# Minibinder design against a putative Bacteroidota sigma factor

The binder covers a mostly helical surface of a putative RNA polymerase sigma factor from Bacteroidota, where leucine and isoleucine side chains lie among charged residues and a neighbouring loop. All structures and binding effects here are computed estimates, and none has been measured.

Target sequence: MSNDFYITSILPHSGIIIKICRAYTDSEEDFEDFYQEACLQIWKSRSSFQEKSKWSTWVYRITLNVCLTLTKKNKRKHLNSDHFLEPSEGNKAFENEHLNLLYDAIKRLSEVDRAIILLHLEENPYKEIAAIIGTRANNIAVRINRIKKQLKVLLDGKIN

Starting binder, 64 residues: MSEEQYRELLEFIADAYKMNEEELERTIAELKEKLRRNAEGKLNLTPDEVEVLEIQVAIARILL

This is the structural model for those sequences.
């Protein structure tokens, strides 16, 4: 991947790419793998971009697809690790190694609602979110309100 | 992020639950201004401090 393409076409969107990758991963190792793969796929698909949508919309779609694909791969790799459901040591009782208070709540949402709220928190207009998800803007507004109510319940559980 | 920062976020959430809409909007604006000034090089926030502020903005927007 050329350095010029990364700087001009990917890096301006790195904030949302990072946040999406955080919402679909549970370790720094997986995060770095997801981020690198998203950047690679954005670069590989650049000649397929036909300017029928904003470049940012294209970036978001590819990043979501990469995260969904890699999440499925990681689930398959862990099918033989039922004993990993009982890690006994190496984790302190007080906190996560990585701050996940908000992302833990977001991860309990459906994969589609997770994407919707992440895009909303990046202050994308409802119409842009609808275009990325493939639905109507009215549906996005209703779903965002529902997601916020769900997150309020989950966040309240953290402080009680 | 540190244990201290995690507890700061829990305290922020508890405080934000007590805020009305106007107070939440004001809090969001103040946090975003701090982030903006840091991005302009006017503050010396660490990456961890920036992350905490960004999470606080997100939480406040969820509660709004």
């Amino acid at each position: 991947m050329s350095n010029d393409f990364y700087i001009t076409s990917i890096l301006p969107h790195s904030g949302i790419i990072i946040k999406i990758c955080r919402a679909y991963t549970d370790s720094e190792e997986d995060f770095e793998d997801f981020y690198q793969e998203a950047c690679l796929q954005i670069w590989k698909s650049r000649s397929s971009f036909q300017e029928k949508s904003k470049w940012s919309t294209w970036v978001y779609r590819i990043t979501l697809n990469v995260c969904l694909t890699l999440t499925k791969k990681n689930k398959r790799k862990h099918l033989n690790s039922d004993h990993f459901l009982e890690p006994s040591e190496g984790n302190k009782a007080f906190e996560n190694e990585h701050l996940n208070l908000l992302y833990d709540a977001i991860k309990r949402l459906s994969e589609v609602d997770r994407a919707i709220i992440l895009l909303h928190l990046e202050e994308n207009p409802y119409k842009e979110i609808a275009a990325i998800i493939g639905t109507r803007a009215n549906n996005i507004a209703v779903r965002i309100n529902r997601i916020k109510k769900q997150l309020k319940v989950l966040l309240d559980g953290k402080i009680n | 992020m540190s244990e201290e920062q995690y507890r700061e976020l829990l305290e922020f959430i508890a405080d934000a639950y007590k805020m009305n809409e106007e107070e939440l909007e004001r809090t969001i604006a103040e946090l975003k201004e701090k982030l903006r000034r840091n991005a302009e090089g006017k503050l010396n926030l660490t990456p961890d401090e920036v992350e905490v502020l960004e999470i606080q903005v997100a939480i406040a927007r969820i509660l709004l």

At the start, binder helix 1 lies against target Leu99, Leu101 and the stretch from Lys152 to Ile159. Helix 3 meets target Leu102, Leu121 and Leu151, and Lys32 of helix 2 forms a salt bridge with target Glu123. Each trial alters the template, meaning the best design so far, and is compared with it. Substituted residues always belong to the binder.

Trial 1. For the Ile59→Arg + Arg61→Met + Leu63→Lys variant, the predicted verdict is a greatly impaired binder. No reliable binding pose emerges. In the template these helix 3 residues graze target Leu102 and Leu155 (Ile59) and hydrogen bond to the target's His120 backbone (Arg61) and Lys152 (the Leu63 backbone). New positive charges beside leucines and a lysine could be costly, as could losing the arginine's hydrogen bond, but the effects cannot be separated.

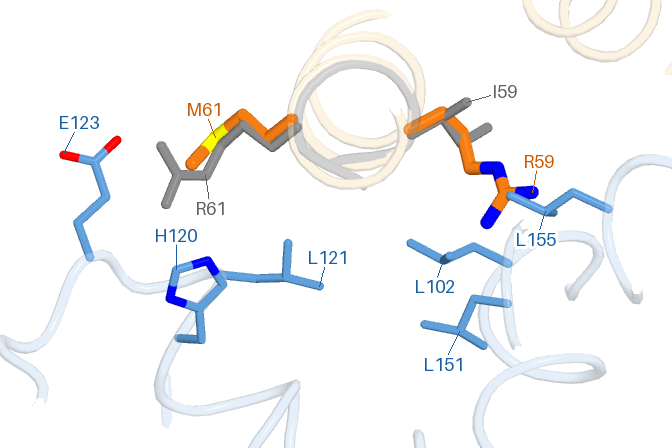
Ile59→Arg and Arg61→Met overlaid on the template's pose near target Leu102, His120 and Leu155, with old side chains gray, new ones orange and target residues blue. Each close-up shows one of several predicted models, with close polar atoms joined by dashes; only those that persist from model to model count as bonds in the text.

Trial 2. With Leu63→Glu, the modelled interface is far poorer than the template's. The variant has no dependable pose, although glutamate might seem a natural partner for target Lys152. Leu63 makes its hydrogen bond through the backbone, which glutamate retains, so the loss of nonpolar character is a plausible cause.

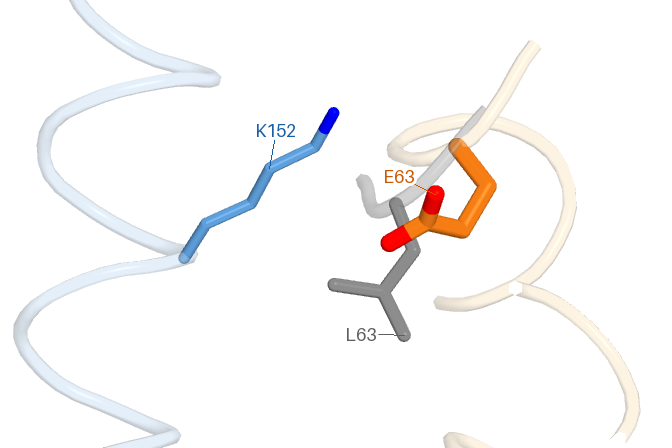
Leu63→Glu beside target Lys152.

Trial 3. Tyr6→Phe: predicted binding deteriorates sharply. Tyr6, in helix 1, rests against target Leu99 and Leu101, and removing just its hydroxyl leaves the binder without a convincing placement. No hydrogen bond from that hydroxyl to the target is seen, so the contacts do not explain the loss.

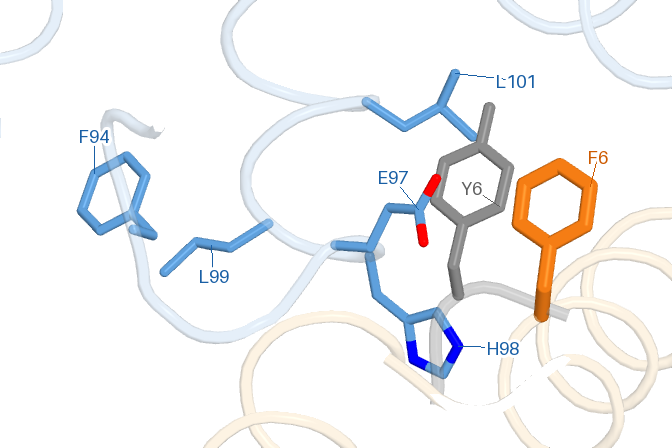
Tyr6→Phe near target His98, Leu99 and Leu101.

Trial 4. With Glu3→Val + Ala14→Asp + Ile55→Val present, the binder's hold is expected to stay about the same. Position 3 has no persistent target contact either way, and Asp14 brushes target Ile159 as alanine does. In helix 3, the smaller Val55 still reaches target Leu102. The similar contacts fit the similar outcome, and the starting design remains the template.

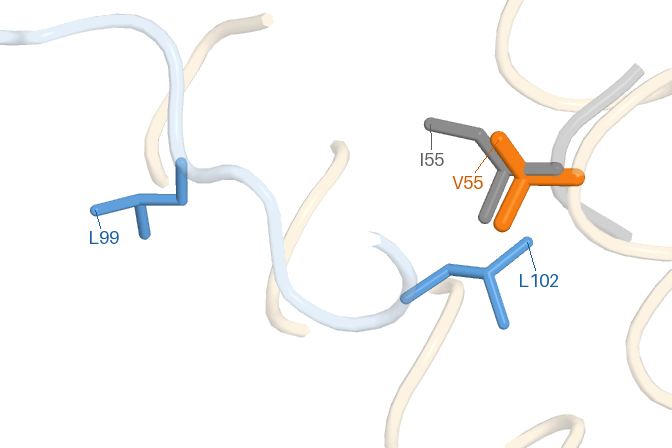
Ile55→Val near target Leu99 and Leu102.

Trial 5. The calculation estimates that Arg61→Lys boosts binding. Arginine hydrogen bonds to the backbone of target His120. Lysine bonds to the Leu121 backbone instead, lies against Leu121 and Glu123, and forms a salt bridge with Glu123. The charge is unchanged, so the gain probably comes from placing it better. This variant becomes the template.

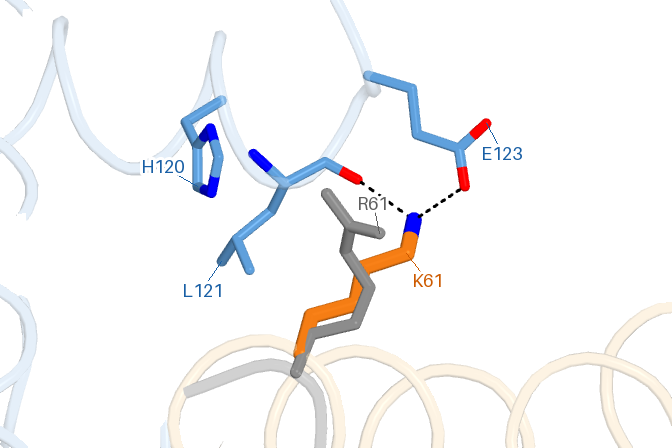
Arg61→Lys with target His120, Leu121 and Glu123.

Trial 6. The Glu3→Arg + Tyr6→Trp + Tyr17→His variant is predicted to be a much weaker binder. Arg3 loses a faint contact with target His98, while Trp6 keeps His98 and Leu101 and adds Glu97. His17 touches target Lys152, Leu155 and Asp156, but gives up tyrosine's contact with Ile159 and its hydrogen bond to the Lys152 backbone. Binder Leu10 also leaves target Lys158. Poorer cover at this end of helix 1 may outweigh new contacts by binder Met1 and Glu51, though no substitution is isolated.

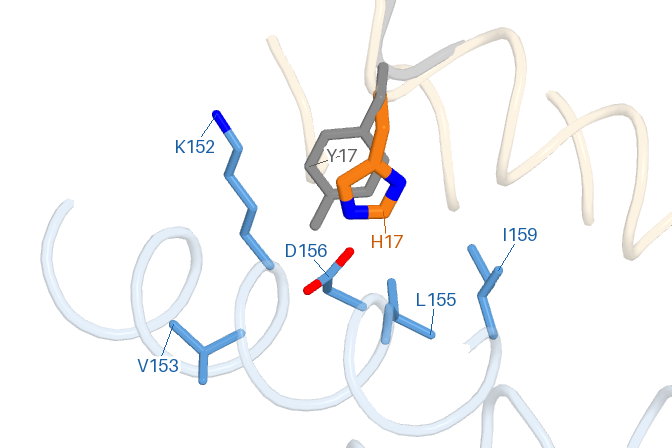
Tyr17→His near target Lys152, Leu155, Asp156 and Ile159.

Trial 7. For Glu3→Leu + Leu10→Lys + Ile13→Val, the computed interface is better than the template's. Leu3 makes no lasting contact, and Val13 keeps isoleucine's partners, target Leu101 and Ile159. Position 10 stays on Leu101 and trades Lys158 for Ile159, presumably using lysine's hydrocarbon stem. Binder Tyr6 also picks up target Leu99. Helix 1 may sit more snugly, but the credit belongs to the set, and all three are carried forward.

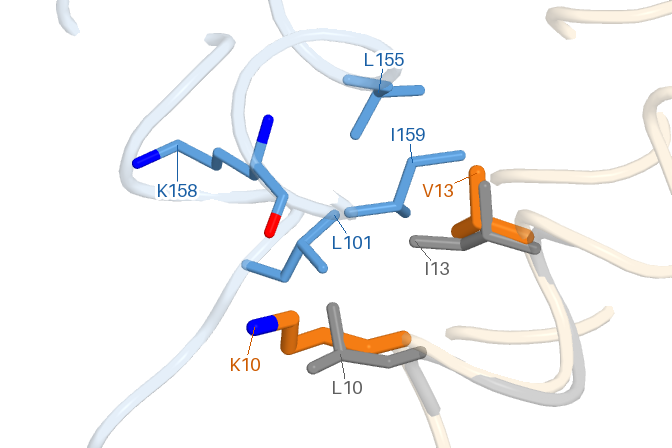
Leu10→Lys and Ile13→Val near target Leu101, Lys158 and Ile159.

Trial 8. Leu63→Phe: modelled binding falls far below the template's. Leu63 now rests against target Lys152, whereas the phenylalanine variant finds no trustworthy pose. Taken with the glutamate result, this suggests that nonpolar character is not enough here and that a broad, rigid ring fits badly.

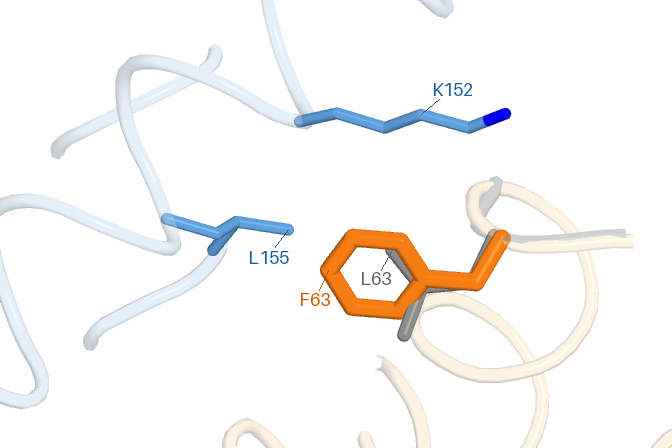
Leu63→Phe overlaid on the template's pose near target Lys152 and Leu155.

Trial 9. Given Tyr17→Phe, the binder's hold is predicted to tighten. Tyrosine hydrogen bonds to the backbone of target Lys152 and touches Lys152 and Asp156. Phenylalanine gives up the bond, keeps both neighbours and adds Leu155 and Ile159. Covering those nonpolar side chains appears to be worth more than the hydrogen bond, and Phe17 enters the template.

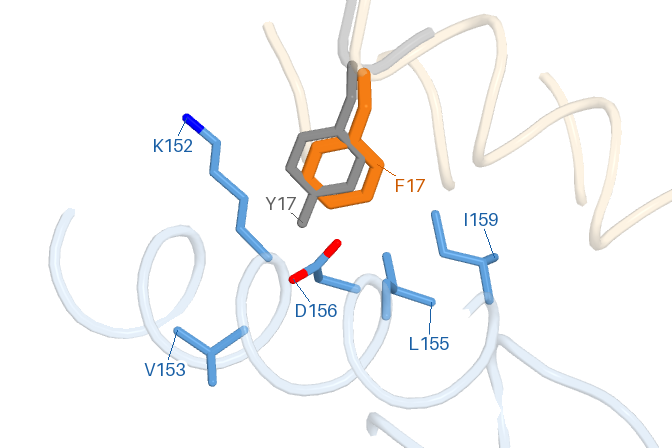
Tyr17→Phe among target Lys152, Leu155, Asp156 and Ile159.

Trial 10. By the model's estimate, Leu3→Val + Ile55→Ser + Leu63→Met strengthens binding. Val3 lightly touches target Leu99, and flexible Met63 keeps the contact with Lys152. Ser55 exchanges packing against target Leu102 for a hydrogen bond to Asn100, a polar loop residue suited to a small hydroxyl. In helix 1, Tyr6 gains target Asn100, Leu9 gains Leu101 and Val13 gains Leu155. The individual contributions are unknown, and the three pass into the template together.

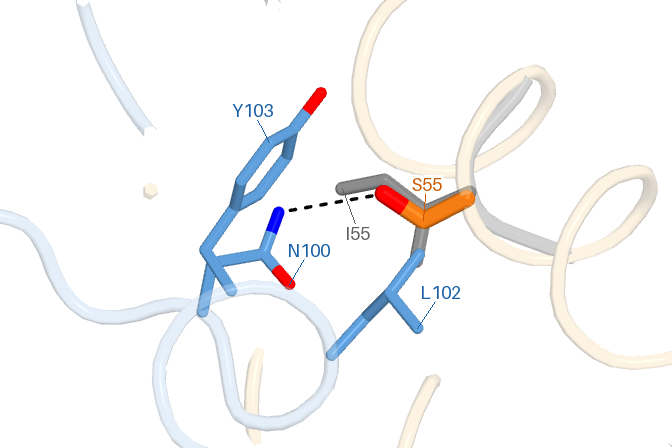
Ile55→Ser near target Asn100, Leu102 and Tyr103.

Trial 11. For Leu9→Phe + Phe17→Tyr + Ile62→Lys, the computed verdict is a severely impaired binder. It has no well-defined pose. The set enlarges the residue on target Leu101, reverses the gain from trial 9, and puts a charge where Ile62 meets target Leu151. Earlier templates dock with Tyr17, so the other two are the likelier causes of the lost pose.

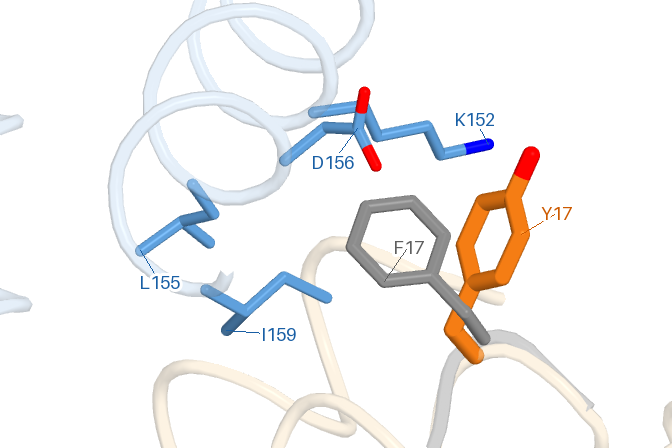
Phe17→Tyr overlaid on the template's pose near target Lys152, Leu155, Asp156 and Ile159.

Trial 12. With Ile62→Val, the predicted interface is worse than the template's. Valine still touches target Leu151, but binder Met1 and Tyr6 lose Asn100, and Leu9 loses Leu101. Removing a single carbon from helix 3 may let the binder settle differently, loosening the start of helix 1.

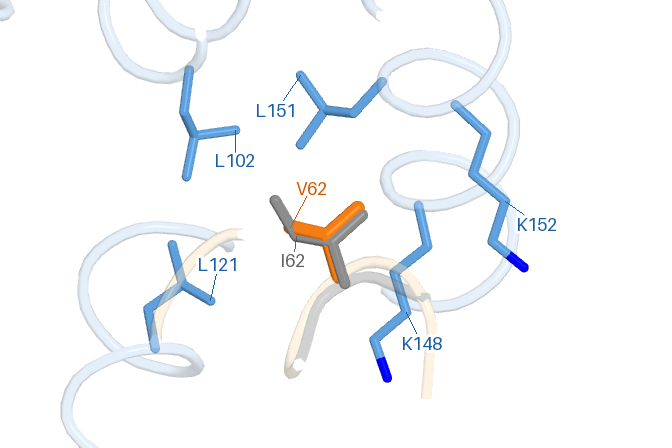
Ile62→Val near target Leu102, Leu121 and Leu151.

Trial 13. Leu9→Ile + Phe17→His + Ile59→Thr: expected binding drops steeply. Ile9 stays on target Leu101, but the smaller Thr59 only grazes Leu102. His17 hydrogen bonds to the target's Lys152 backbone yet misses Ile159, as in trial 6. Binder Ile62 gains target Leu102 and Ile117, while Met1, Tyr6 and Glu51 all lose Asn100. Two polar replacements on nonpolar surface are a plausible, unisolated cause.

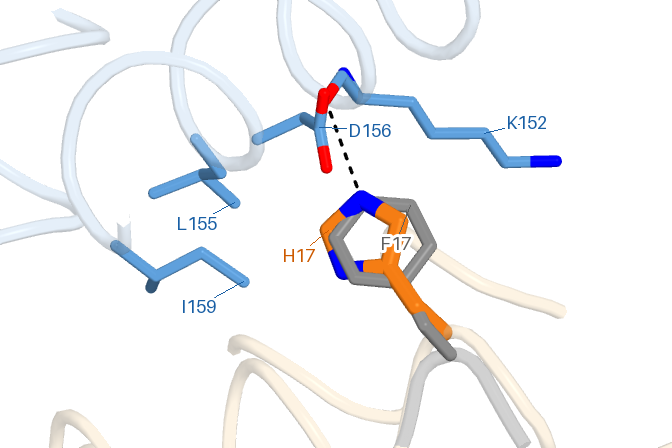
Phe17→His near target Lys152, Leu155, Asp156 and Ile159.

Trial 14. With Glu51→Asp + Glu54→Asn + Leu64→Arg in place, the modelled hold loosens greatly. In the template's helix 3, Glu51 hydrogen bonds to target His98 and Asn100, and Glu54 forms a salt bridge with Lys19. The shorter replacements lose these links and lie by target Asn96 in a shifted pose, with binder Tyr6 off Leu99 and Asn100. Terminal Leu64 only skims target Lys148, whereas Arg64 bonds to it through the backbone and pairs with Glu123. These additions apparently cannot offset the losses.

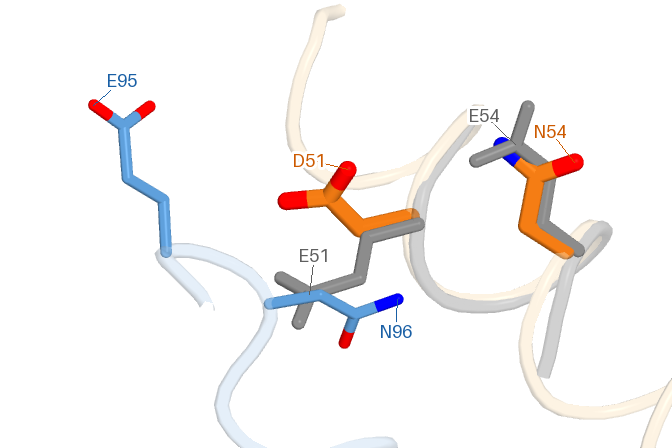
Glu51→Asp and Glu54→Asn near target Glu95 and Asn96, with the old binder overlaid on the new pose.

Trial 15. The prediction is that Val3→Glu greatly diminishes binding. Valine makes only a glancing contact with target Leu99, and glutamate has no stable partner. Binder Met1 gains target His98, but Tyr6 loses Leu99 and Asn100, and Glu51 loses its hydrogen bond to His98. The effect seems indirect and dependent on context, since the reverse substitution is part of the neutral set in trial 4.

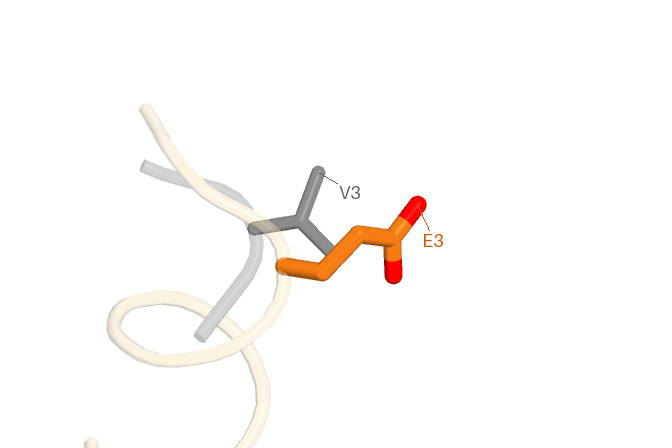
Val3→Glu, with the old binder overlaid on the new pose and no target residue near enough to draw.

Trial 16. The Lys10→Met + Met63→Asp + Leu64→Trp variant comes out as a far poorer binder in the prediction. It cannot be placed with any certainty. The template's residues touch target Leu101 and Ile159 (Lys10), Lys152 (Met63) and, faintly, Lys148 (Leu64). Asp63 is a reasonable suspect because it echoes the glutamate of trial 2, though the other two may contribute.

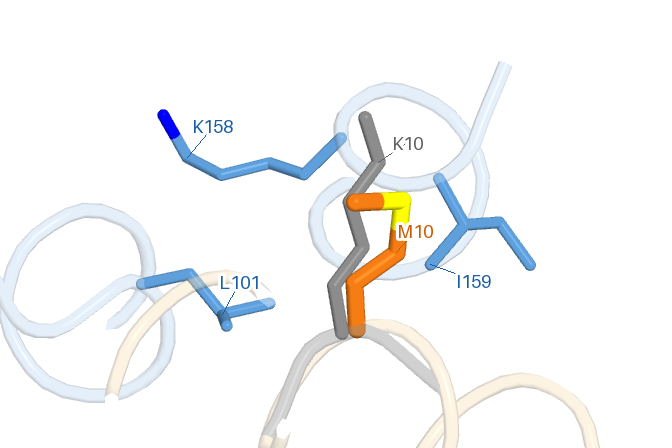
Lys10→Met overlaid on the template's pose near target Leu101, Lys158 and Ile159.

Trial 17. For Tyr6→Val + Lys10→Phe + Ala58→Val, the computed interface is much worse than the template's. No credible pose is found. Valine removes the ring that spans target Leu99, Asn100 and Leu101. Phe10 adds bulk where lysine meets Leu101 and Ile159, and Val58 may crowd target Leu121, which alanine already touches. Any of these could be responsible.

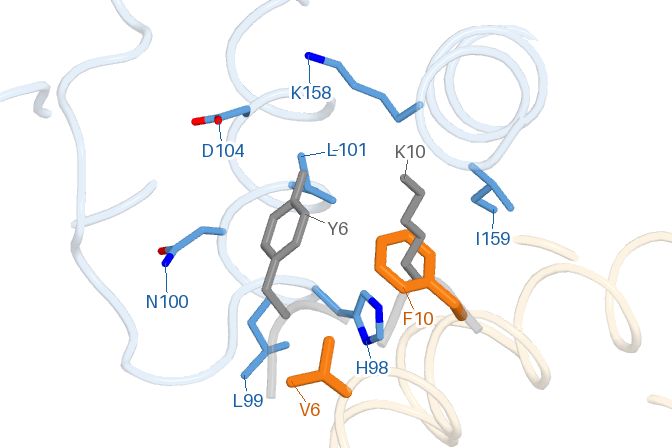
Lys10→Phe and Tyr6→Val near target Leu99, Asn100, Leu101 and Ile159.

The best design overall is that of trial 10, with a confidently modelled interface and predicted binding far better than the start's. Its net changes are Glu3→Val + Leu10→Lys + Ile13→Val + Tyr17→Phe + Ile55→Ser + Arg61→Lys + Leu63→Met.

Final binder: MSVEQYRELKEFVADAFKMNEEELERTIAELKEKLRRNAEGKLNLTPDEVEVLESQVAIAKIML

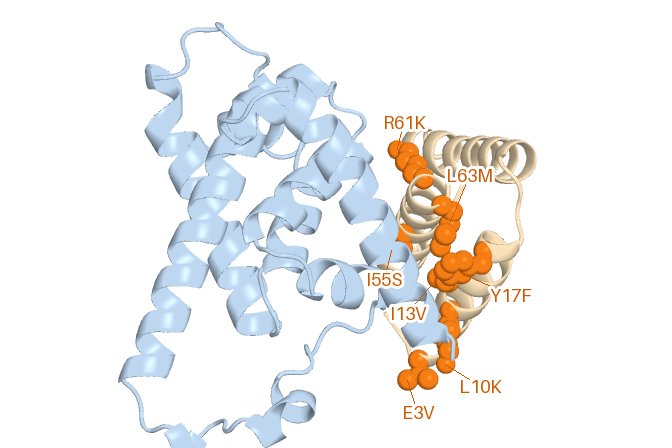
The final complex, with the target pale blue, the binder pale orange and side chains that differ from the start as orange spheres.

The predictions favor close nonpolar cover of the target's leucines and Ile159. On binder helix 1, that means Tyr6 over target Leu99 to Leu101, aliphatic groups from Leu9, Lys10 and Val13 along Leu101, Leu155 and Ile159, and phenylalanine at 17. On helix 3, it means small Ala58 against target Leu121, isoleucines at 59 and 62 against Leu102 and Leu151, and leucine or methionine at 63 against Lys152.

Around this core, the favored design pairs binder Lys61 and Lys32 with target Glu123, Glu54 with Lys19, Glu51 with His98 and Asn100, and Ser55 with Asn100. Single substitutions give the firmest support, and they favor Lys61 and Phe17 while arguing against Phe6, Val62, Glu63, Phe63 and, in the final design, Glu3. Combined substitutions suggest more tentatively that a binder should avoid histidine at 17, polar residues at 59 and 62, shorter side chains at 51 and 54, and extra bulk at 9, 10 and 58.